A sheet surface where exposed leucine, isoleucine and valine lie between acidic side chains and open loops poses a mixed chemical problem: a binder has to cover greasy groups without leaving the polar ones nearby unpartnered. The target here is a DUF2845 domain-containing protein from Colwelliaceae, and the binder is a helical miniprotein of 93 residues.

Target: MMKYTLVTLCVLALWTESIAAAERERATIRCKGGHVRGGMEKFKVMSICGTPLDSDVVSGADQVKVEKLLYKLKKSPSAPLIIFTFKGGRLFSIVESS

Starting binder: DKQEEVRNFLRSGKNLYRGLRSNNQLEILIFLLKVILKRAVKAGAPVRDMAQFIALAQALLLRARTKSQAARIRRLIRRGEIFFQQQEQKQQQ

Predicted starting complex, target first:
């Protein structure tokens, strides 16, 4: 019984290190031009946050257009990435990853 | 430094992979792989970094939930392998 406690603690310690690298989904984020929240149109978000570092359009032949914008809000190479996902031209999600 | 930026994007991709739980996160990772590949080609990324890109994309392929996702990831792997071979050839000159 007792010897399994030590092994469990070692395994949990390894897993907790992995969890510390998790990304964060956000309801809002602040750019230089103001705040951004769900439902905003893509061009409004771009007017608030500026030119994205990169973008992509992922659309099915018969489905709603899905667009993604990549931002970094700080100039540091290690600054978090911000990913906006738009569905039908409206902001669906904000993900921050570092 | 453009090559350092690619390495930082690769780190972010690995972190997203470790936390991958949802289809939305999977789609974000596919998008990020496209960005990393584009940036790596423009930066002339060394074979070491391209090996990390290919390894990450291969790991993600195992988690694909749809045939469409798998096909998109396979295309990224193939493009990455082509560029890796080009960079390998330059290294031998």
């Amino acid at each position: 019984m007792m010897k399994y406690t030590l092994v469990t603690l070692c395994v949990l310690a390894l897993w907790t290190e992995s969890i510390a690298a998790a990304e964060r989904e956000r309801a809002t984020i602040r750019c230089k031009g103001g705040h951004v929240r769900g439902g905003m149109e893509k061009f409004k978000v771009m007017s608030i946050c500026g030119t994205p570092l990169d973008s992509d359009v992922v659309s099915g032949a018969d489905q709603v257009k899905v667009e993604k914008l990549l931002y970094k809000l700080k100039k540091s190479p290690s600054a978090p990435l911000i990913i906006f996902t738009f569905k039908g031209g409206r902001l669906f999600s904000i993900v921050e990853s570092s | 430094d453009k090559q350092e930026e690619v390495r930082n994007f690769l780190r972010s991709g690995k972190n997203l992979y470790r936390g991958l739980r949802s289809n939305n996160q999977l789609e974000i990772l596919i998008f990020l792989l496209k960005v990393i590949l584009k940036r790596a080609v423009k930066a002339g990324a060394p074979v070491r970094d391209m090996a990390q890109f290919i390894a990450l994309a291969q790991a993600l392929l195992l988690r694909a939930r749809t045939k469409s996702q798998a096909a998109r990831i396979r295309r990224l792997i193939r493009r990455g392998e082509i560029f890796f071979q080009q960079q390998e050839q330059k290294q031998q000159q």

Every structure and every effect on binding below is computed, not measured. Each design makes substitutions in the reference, the best binder so far, which at first is the starting sequence.

Design 1. Binder F9, in helix 1, rests against target L70 and L81. Is F9→M an upgrade over the reference?

Result: No, it is a large predicted downgrade, and the reference stays. The binder cannot be placed on the target with confidence. In this sequence, a flexible methionine may be a poor stand-in for the ring against the two leucines.

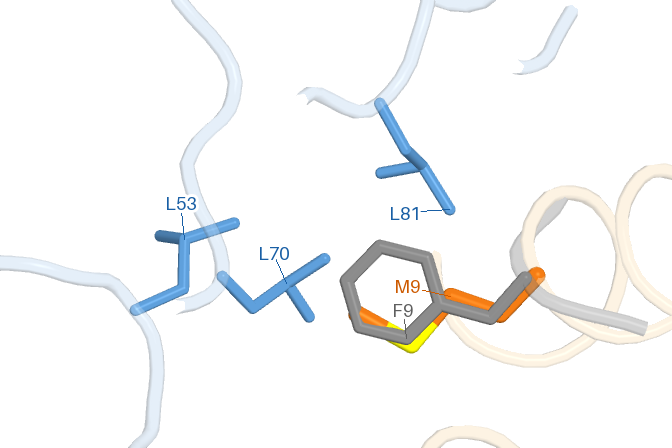
F9→M near target L53, L70 and L81, with the old side chain gray, the new one orange and target residues blue. The close-ups each come from a single predicted structure, whose polar contacts are dashed; the description keeps to bonds found in a majority of the models.

Design 2. Binder S12 in helix 1 touches target L81, Q25 in helix 2 grazes target E23, and L62 in helix 3 has no lasting target contact. Is S12→N + Q25→M + L62→A worth making?

Result: Probably, yes. A large gain in binding is predicted, and this becomes the reference. N12 keeps the contact with target L81 and hydrogen bonds to the backbone of S97 and S98. Binder M25 meets target V95, and binder R11 also bonds to the S98 backbone. The added polar and nonpolar contacts plausibly both help, though no substitution is isolated.

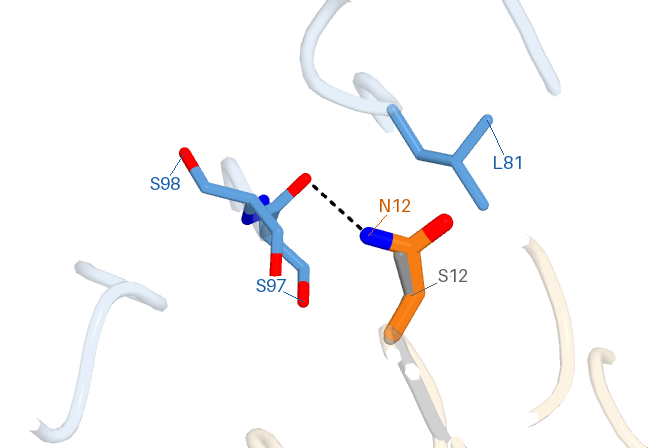
S12→N beside target L81, S97 and S98, with the old binder laid onto the new pose.

Design 3. Binder G19 in helix 1 has no regular partner, E27 in helix 2 brushes target V58 and K68, and R72 in helix 4 brushes target V58. Does G19→S + E27→L + R72→F improve, impair or maintain binding?

Result: It likely impairs predicted binding severely, and is dropped. No reliable complex emerges, and the faint original contacts do not explain why.

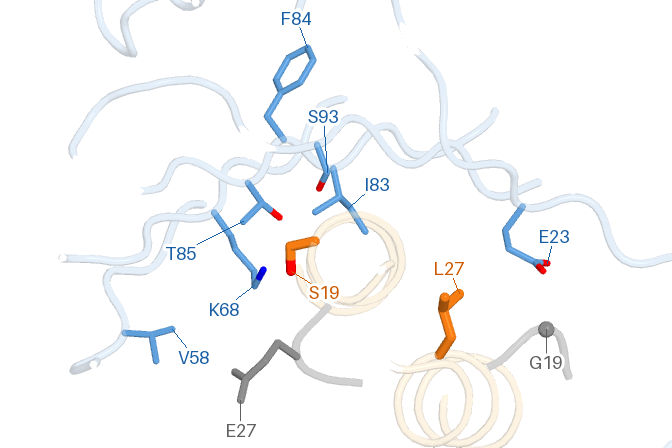
E27→L and G19→S on the earlier pose, with target residues including E23, V58 and K68.

Design 4. Binder N12 bonds to the backbone of target S97 and S98, M25 touches target V95, and Q58 in helix 3 has no steady partner. Is N12→S + M25→Q + Q58→E an upgrade?

Result: No, a steep downgrade is predicted. S12 retains a main-chain bond to target S97 but lacks the asparagine's additional bonds, and Q25 lets go of target V95. Since binder A62 is still present, this suggests that the earlier gain comes from position 12, position 25 or both, although Q58→E clouds the comparison.

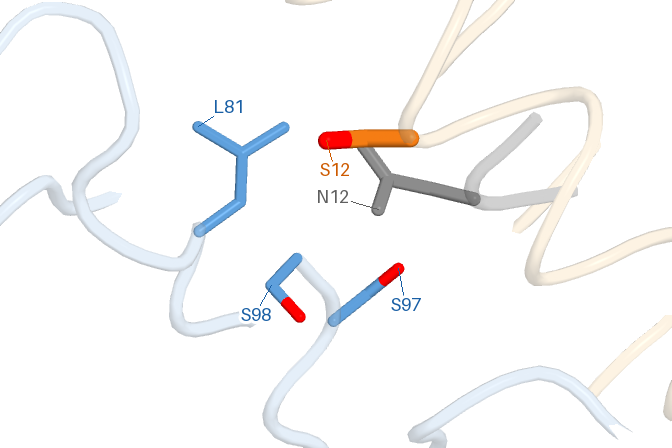
N12→S beside target L81, S97 and S98.

Design 5. Binder F9 still lies on target L70 and L81, while R75 in helix 4 makes no consistent target contact. Is F9→M + R75→E worth making?

Result: Probably, yes. A gain in binding is predicted, and both substitutions enter the reference. The contacts hardly explain it: M9 only skims the two leucines, and while binder L32 picks up target L81, binder R11 and N12 each give up a hydrogen bond. F9→M alone does badly in design 1, so either the surrounding sequence changes its effect or R75→E compensates.

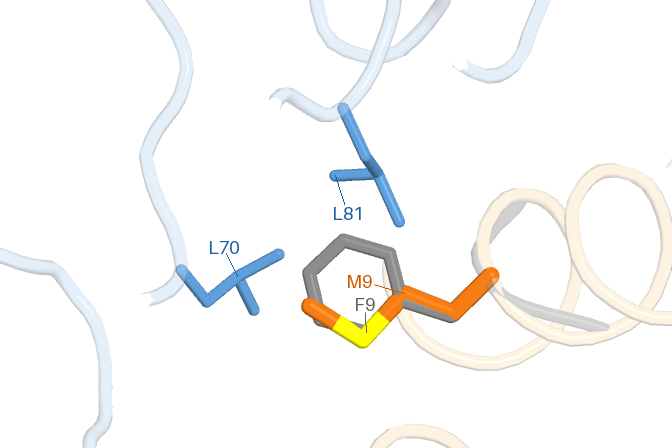
F9→M near target L70 and L81, with the old binder laid onto the new pose.

Design 6. Binder M9 skims target L70 and L81, and G19 grazes target A21. Binder R39, in helix 2, bonds to the backbone of target L53 and forms a salt bridge with D54. Does M9→V + G19→R + R39→N improve, impair or maintain binding?

Result: The prediction is a large impairment. V9 touches target L81, and R19 pairs with target E23 but sits close to the positive R24. N39 holds neither of the arginine's partners. That loss and the charge repulsion may outweigh the new contacts.

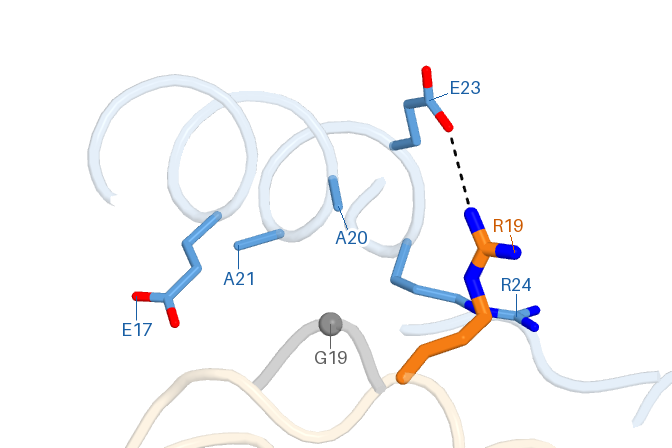
G19→R among target residues including A21, E23 and R24.

Design 7. Binder F31, in helix 2, spreads over target S55, D56, K68, L69, L70 and I83, while M9 lightly meets target L70 and L81. Is M9→I + F31→M an upgrade?

Result: No, it is modelled as a major downgrade. The binder shifts, I9 has no lasting contact, and M31 misses target D56 and L69. A narrow chain probably covers this patch less well than a flat ring, though position 9 may share the blame.

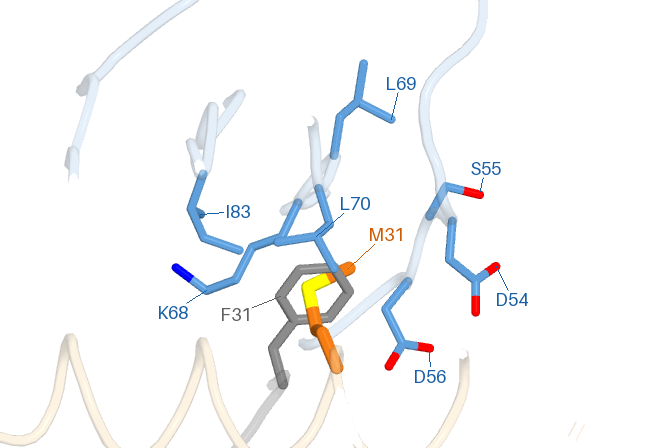
F31→M against target residues including S55, K68, L70 and I83.

Design 8. The ring of binder F31 covers target L70, I83 and their neighbors. Is F31→H worth making?

Result: Probably not; binding is predicted to fall sharply, with no dependable placement of the binder. Histidine is also flat and aromatic, but smaller and more polar, so the patch seems to need a hydrophobic surface as well as a ring shape.

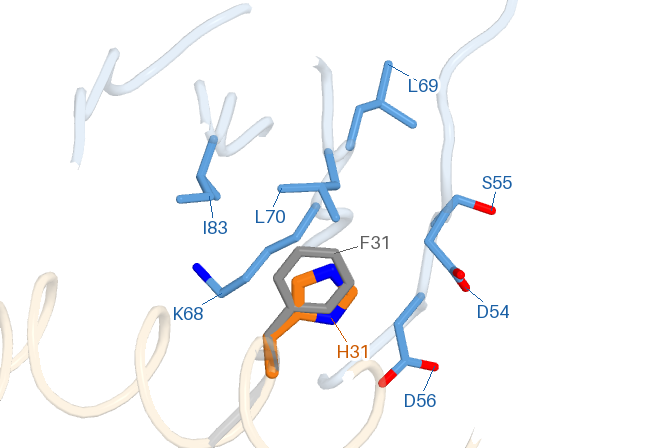
F31→H on the earlier pose, with target residues including D56, K68, L70 and I83.

Design 9. Binder L32, in helix 2, leans on target L81. Does L32→I improve, impair or maintain binding?

Result: It likely maintains predicted binding, and the reference keeps L32. I32 touches target I83 instead, and binder N12 regains a bond to the backbone of target S97. Trading one aliphatic neighbor for another appears to be an even exchange.

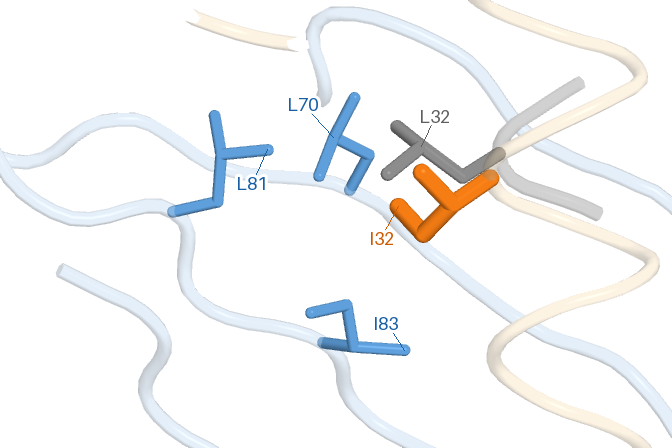
L32→I near target L70, L81 and I83.

Design 10. Binder K34, in helix 2, forms a salt bridge with target D56. Is K34→N an upgrade?

Result: No, it is a predicted sideways move, and K34 stays. N34 has no steady partner, yet the bridge is scarcely missed. Surface ion pairs often yield little because water already solvates both charges well, which may apply here.

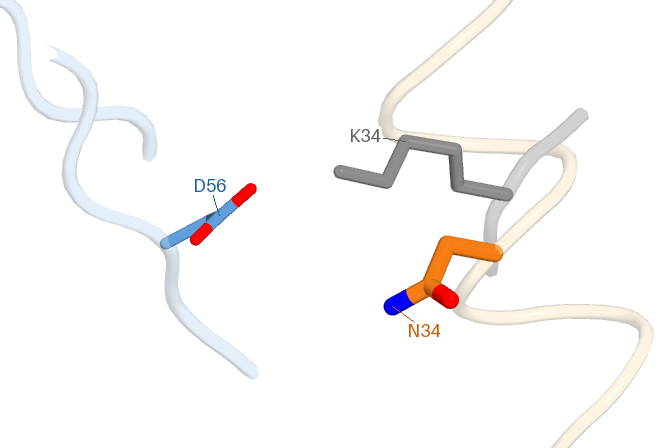
K34→N beside target D56.

Design 11. Binder N8 in helix 1 touches target P77 and bonds to its backbone, G19 grazes target A21, and V35 in helix 2 sits on target D54 and L70. Is N8→A + G19→A + V35→I worth making?

Result: Probably not; a large fall in binding is expected. The pose shifts, A8 loses target P77, A19 still only grazes target A21, and I35 just reaches target L70. The bulkier isoleucine might unseat helix 2, but its effect cannot be separated from those of the alanines.

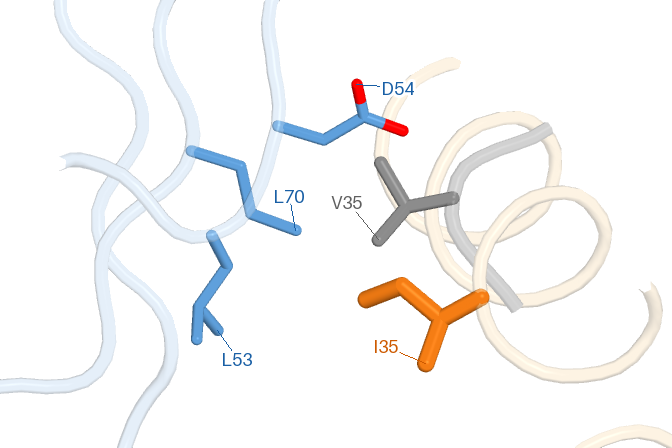
V35→I near target L53, D54 and L70.

Design 12. Binder L16, in helix 1, lies against target S97. Does L16→I improve, impair or maintain binding?

Result: It likely impairs computed binding, so L16 stays. I16 keeps target S97 and adds E23, so lost contact is no explanation. Branching next to the backbone may suit this helix less well.

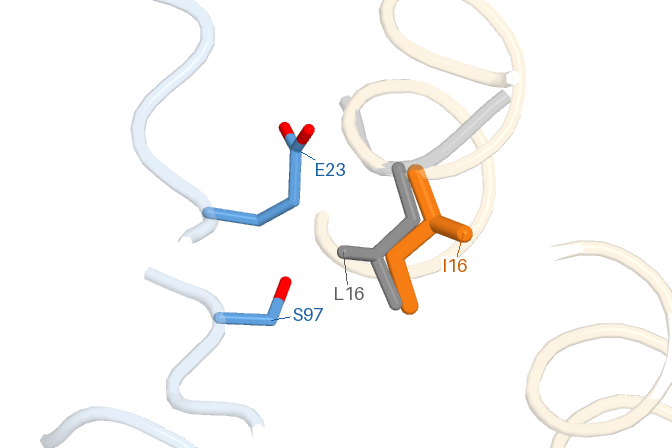
L16→I beside target E23 and S97, with the old binder laid onto the new pose.

Design 13. Binder I28, in helix 2, presses against target I83 and V95. Is I28→A an upgrade?

Result: Yes, it is a predicted upgrade and becomes the reference. A28 still reaches both partners. Helix 1 rearranges its contacts: binder R11 replaces N8 in bonding to the backbone of target P77, and binder N12 gains bonds to the backbone of target S97 and S98. A methyl group seems sufficient here, and less bulk may let the helices settle more comfortably.

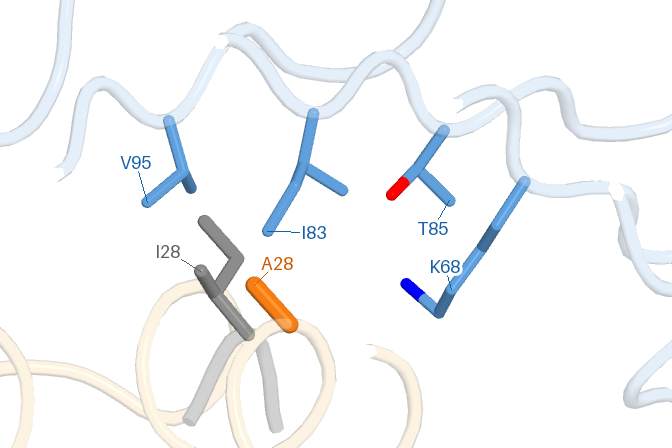
I28→A among target K68, I83, T85 and V95.

Design 14. Binder R11, in helix 1, bonds to the backbone of target P77, and M25 lies across target R24, E25 and V95. Is R11→W + M25→R worth making?

Result: Not for binding; no change is expected, and the reference stands. W11 rests on target S78. Binder R25 touches target E25 and bonds to the backbone of E96 and S98, while binder N12 loses its bonds to the target backbone. Gains and losses appear to cancel.

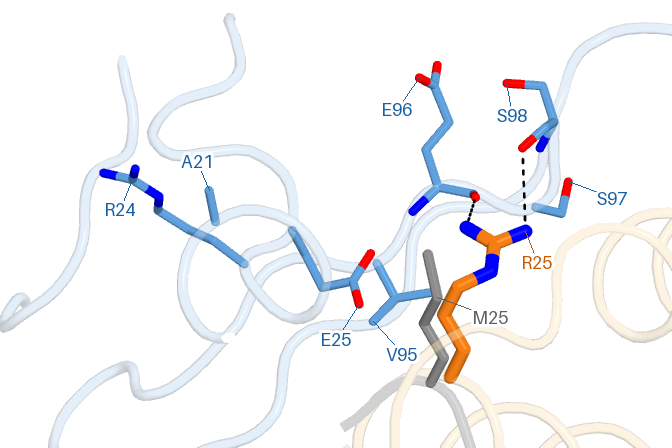
M25→R near target residues including E25, V95, E96 and S98.

Design 15. Binder N12 bonds to target S97 and S98, A28 fits against target I83 and V95, and K38 in helix 2 pairs with target D54. Does N12→L + A28→K + K38→L improve, impair or maintain binding?

Result: Heavy impairment is predicted, and no trustworthy complex forms. Leucine cannot make the amide's hydrogen bonds, and lysine would put a long, charged chain against nonpolar residues. Either is a plausible cause, but none of the substitutions is isolated here.

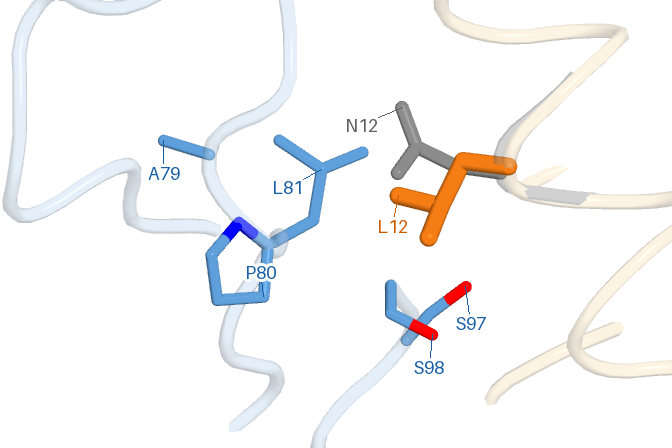
N12→L on the earlier pose, with target residues including L81, S97 and S98.

Design 16. Binder R21, in the loop after helix 1, touches target A21. Is R21→E an upgrade?

Result: No, it is modelled as a sideways move and is not kept. Binder E21 touches the same alanine, a contact that presumably does not depend on charge.

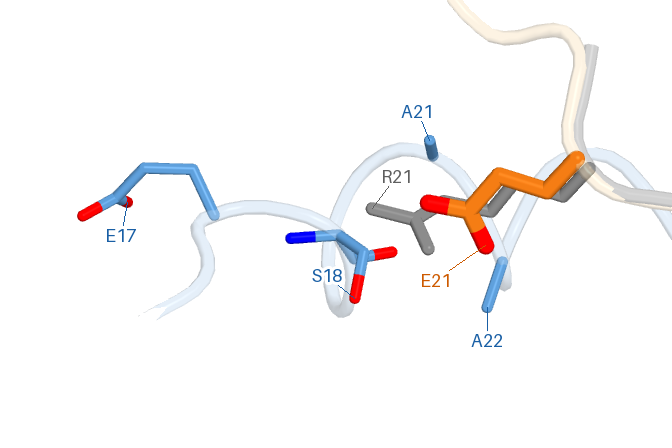
R21→E near target E17, S18, A21 and A22.

Design 17. Binder N12 bonds to target S97 and S98, F31 covers the patch around target L70, and R39 holds target L53 and D54. Is N12→S + F31→N + R39→M worth making?

Result: Probably not; binding is predicted to drop steeply, and the binder's position becomes uncertain. An amide, a hydrophobic ring and a positive charge leave their partners together, so the damage cannot be apportioned.

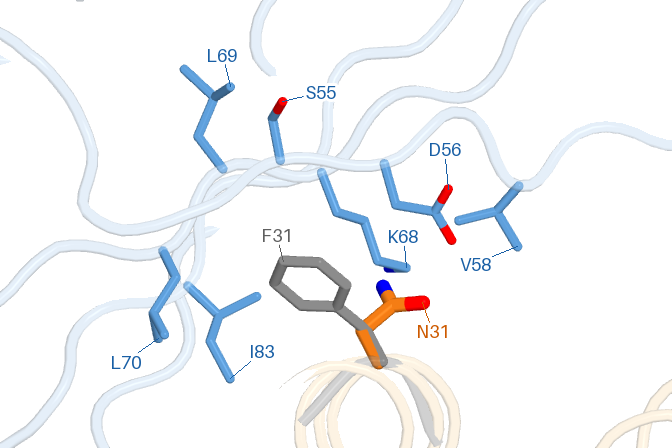
F31→N on the earlier pose, with target residues including S55, K68, L70 and I83.

Design 18. Binder F31 lies over target D56, L70, I83 and nearby residues, and R39 pairs with target D54. Does F31→D + R39→N improve, impair or maintain binding?

Result: It likely impairs modelled binding greatly, leaving no credible bound arrangement. D31 would bring a negative charge onto nonpolar surface beside target D56, while N39 removes a positive partner for target D54. Both look unsuited to this acidic edge.

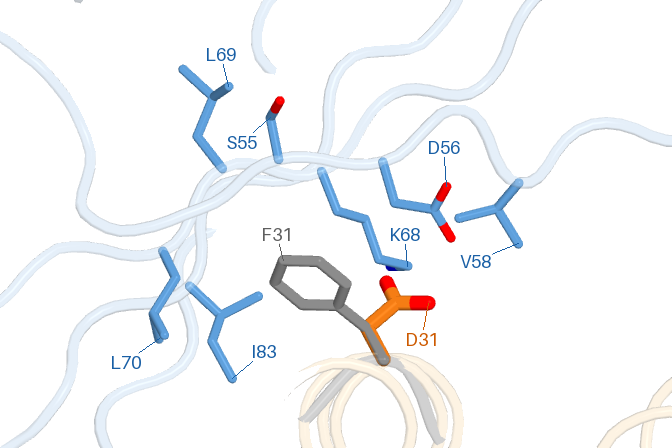
F31→D on the earlier pose, with target residues including D56, K68, L70 and I83.

Design 19. Binder K38 forms a salt bridge with target D54. Is K38→L an upgrade?

Result: No, a sideways move is predicted, and K38 stays. L38 makes no lasting contact, but binder R39 remains to pair with target D54, which may make the lysine dispensable. This points toward position 12 or 28 as the trouble in design 15.

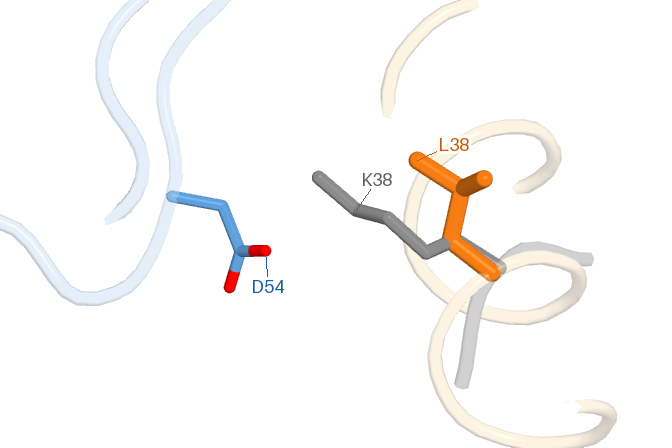
K38→L beside target D54.

The best binder overall is design 13, carrying F9→M + S12→N + Q25→M + I28→A + L62→A + R75→E. It is predicted to bind far better than the start, and its interface is modelled with confidence.

Final binder: DKQEEVRNMLRNGKNLYRGLRSNNMLEALIFLLKVILKRAVKAGAPVRDMAQFIALAQALLARARTKSQAARIRELIRRGEIFFQQQEQKQQQ

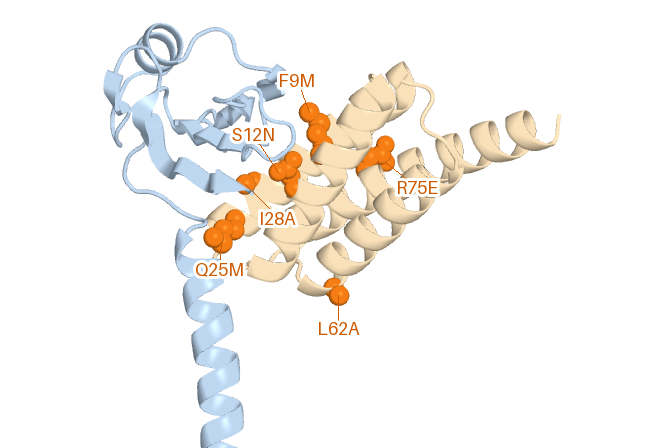
The whole final complex, with the target pale blue, the binder pale orange and side chains that differ from the start as orange spheres.

The predictions favor a binder that lays helix 2 across the target's sheet, with a large hydrophobic ring at binder position 31 over target L70 and I83. Every design that replaces F31 fares much worse, though only histidine is tested alone. Nearby, alanine beats isoleucine at position 28, and leucine or isoleucine serves at 32. In helix 1, the predictions prefer leucine to isoleucine at 16.

Combined substitutions give more tentative support to asparagine at binder position 12 for the backbone of target S97 and S98, methionine at 25 against target V95 (arginine appears tolerated), valine at 35, and arginine at 39 for target L53 and D54. Position 9 seems to depend on context, while the charges at binder positions 21, 34 and 38 can each be changed with little predicted effect. The main things to avoid are a smaller or polar residue at 31, bulk and probably charge at 28, and the loss of hydrogen bonds from 12 and 39 to the target's backbone.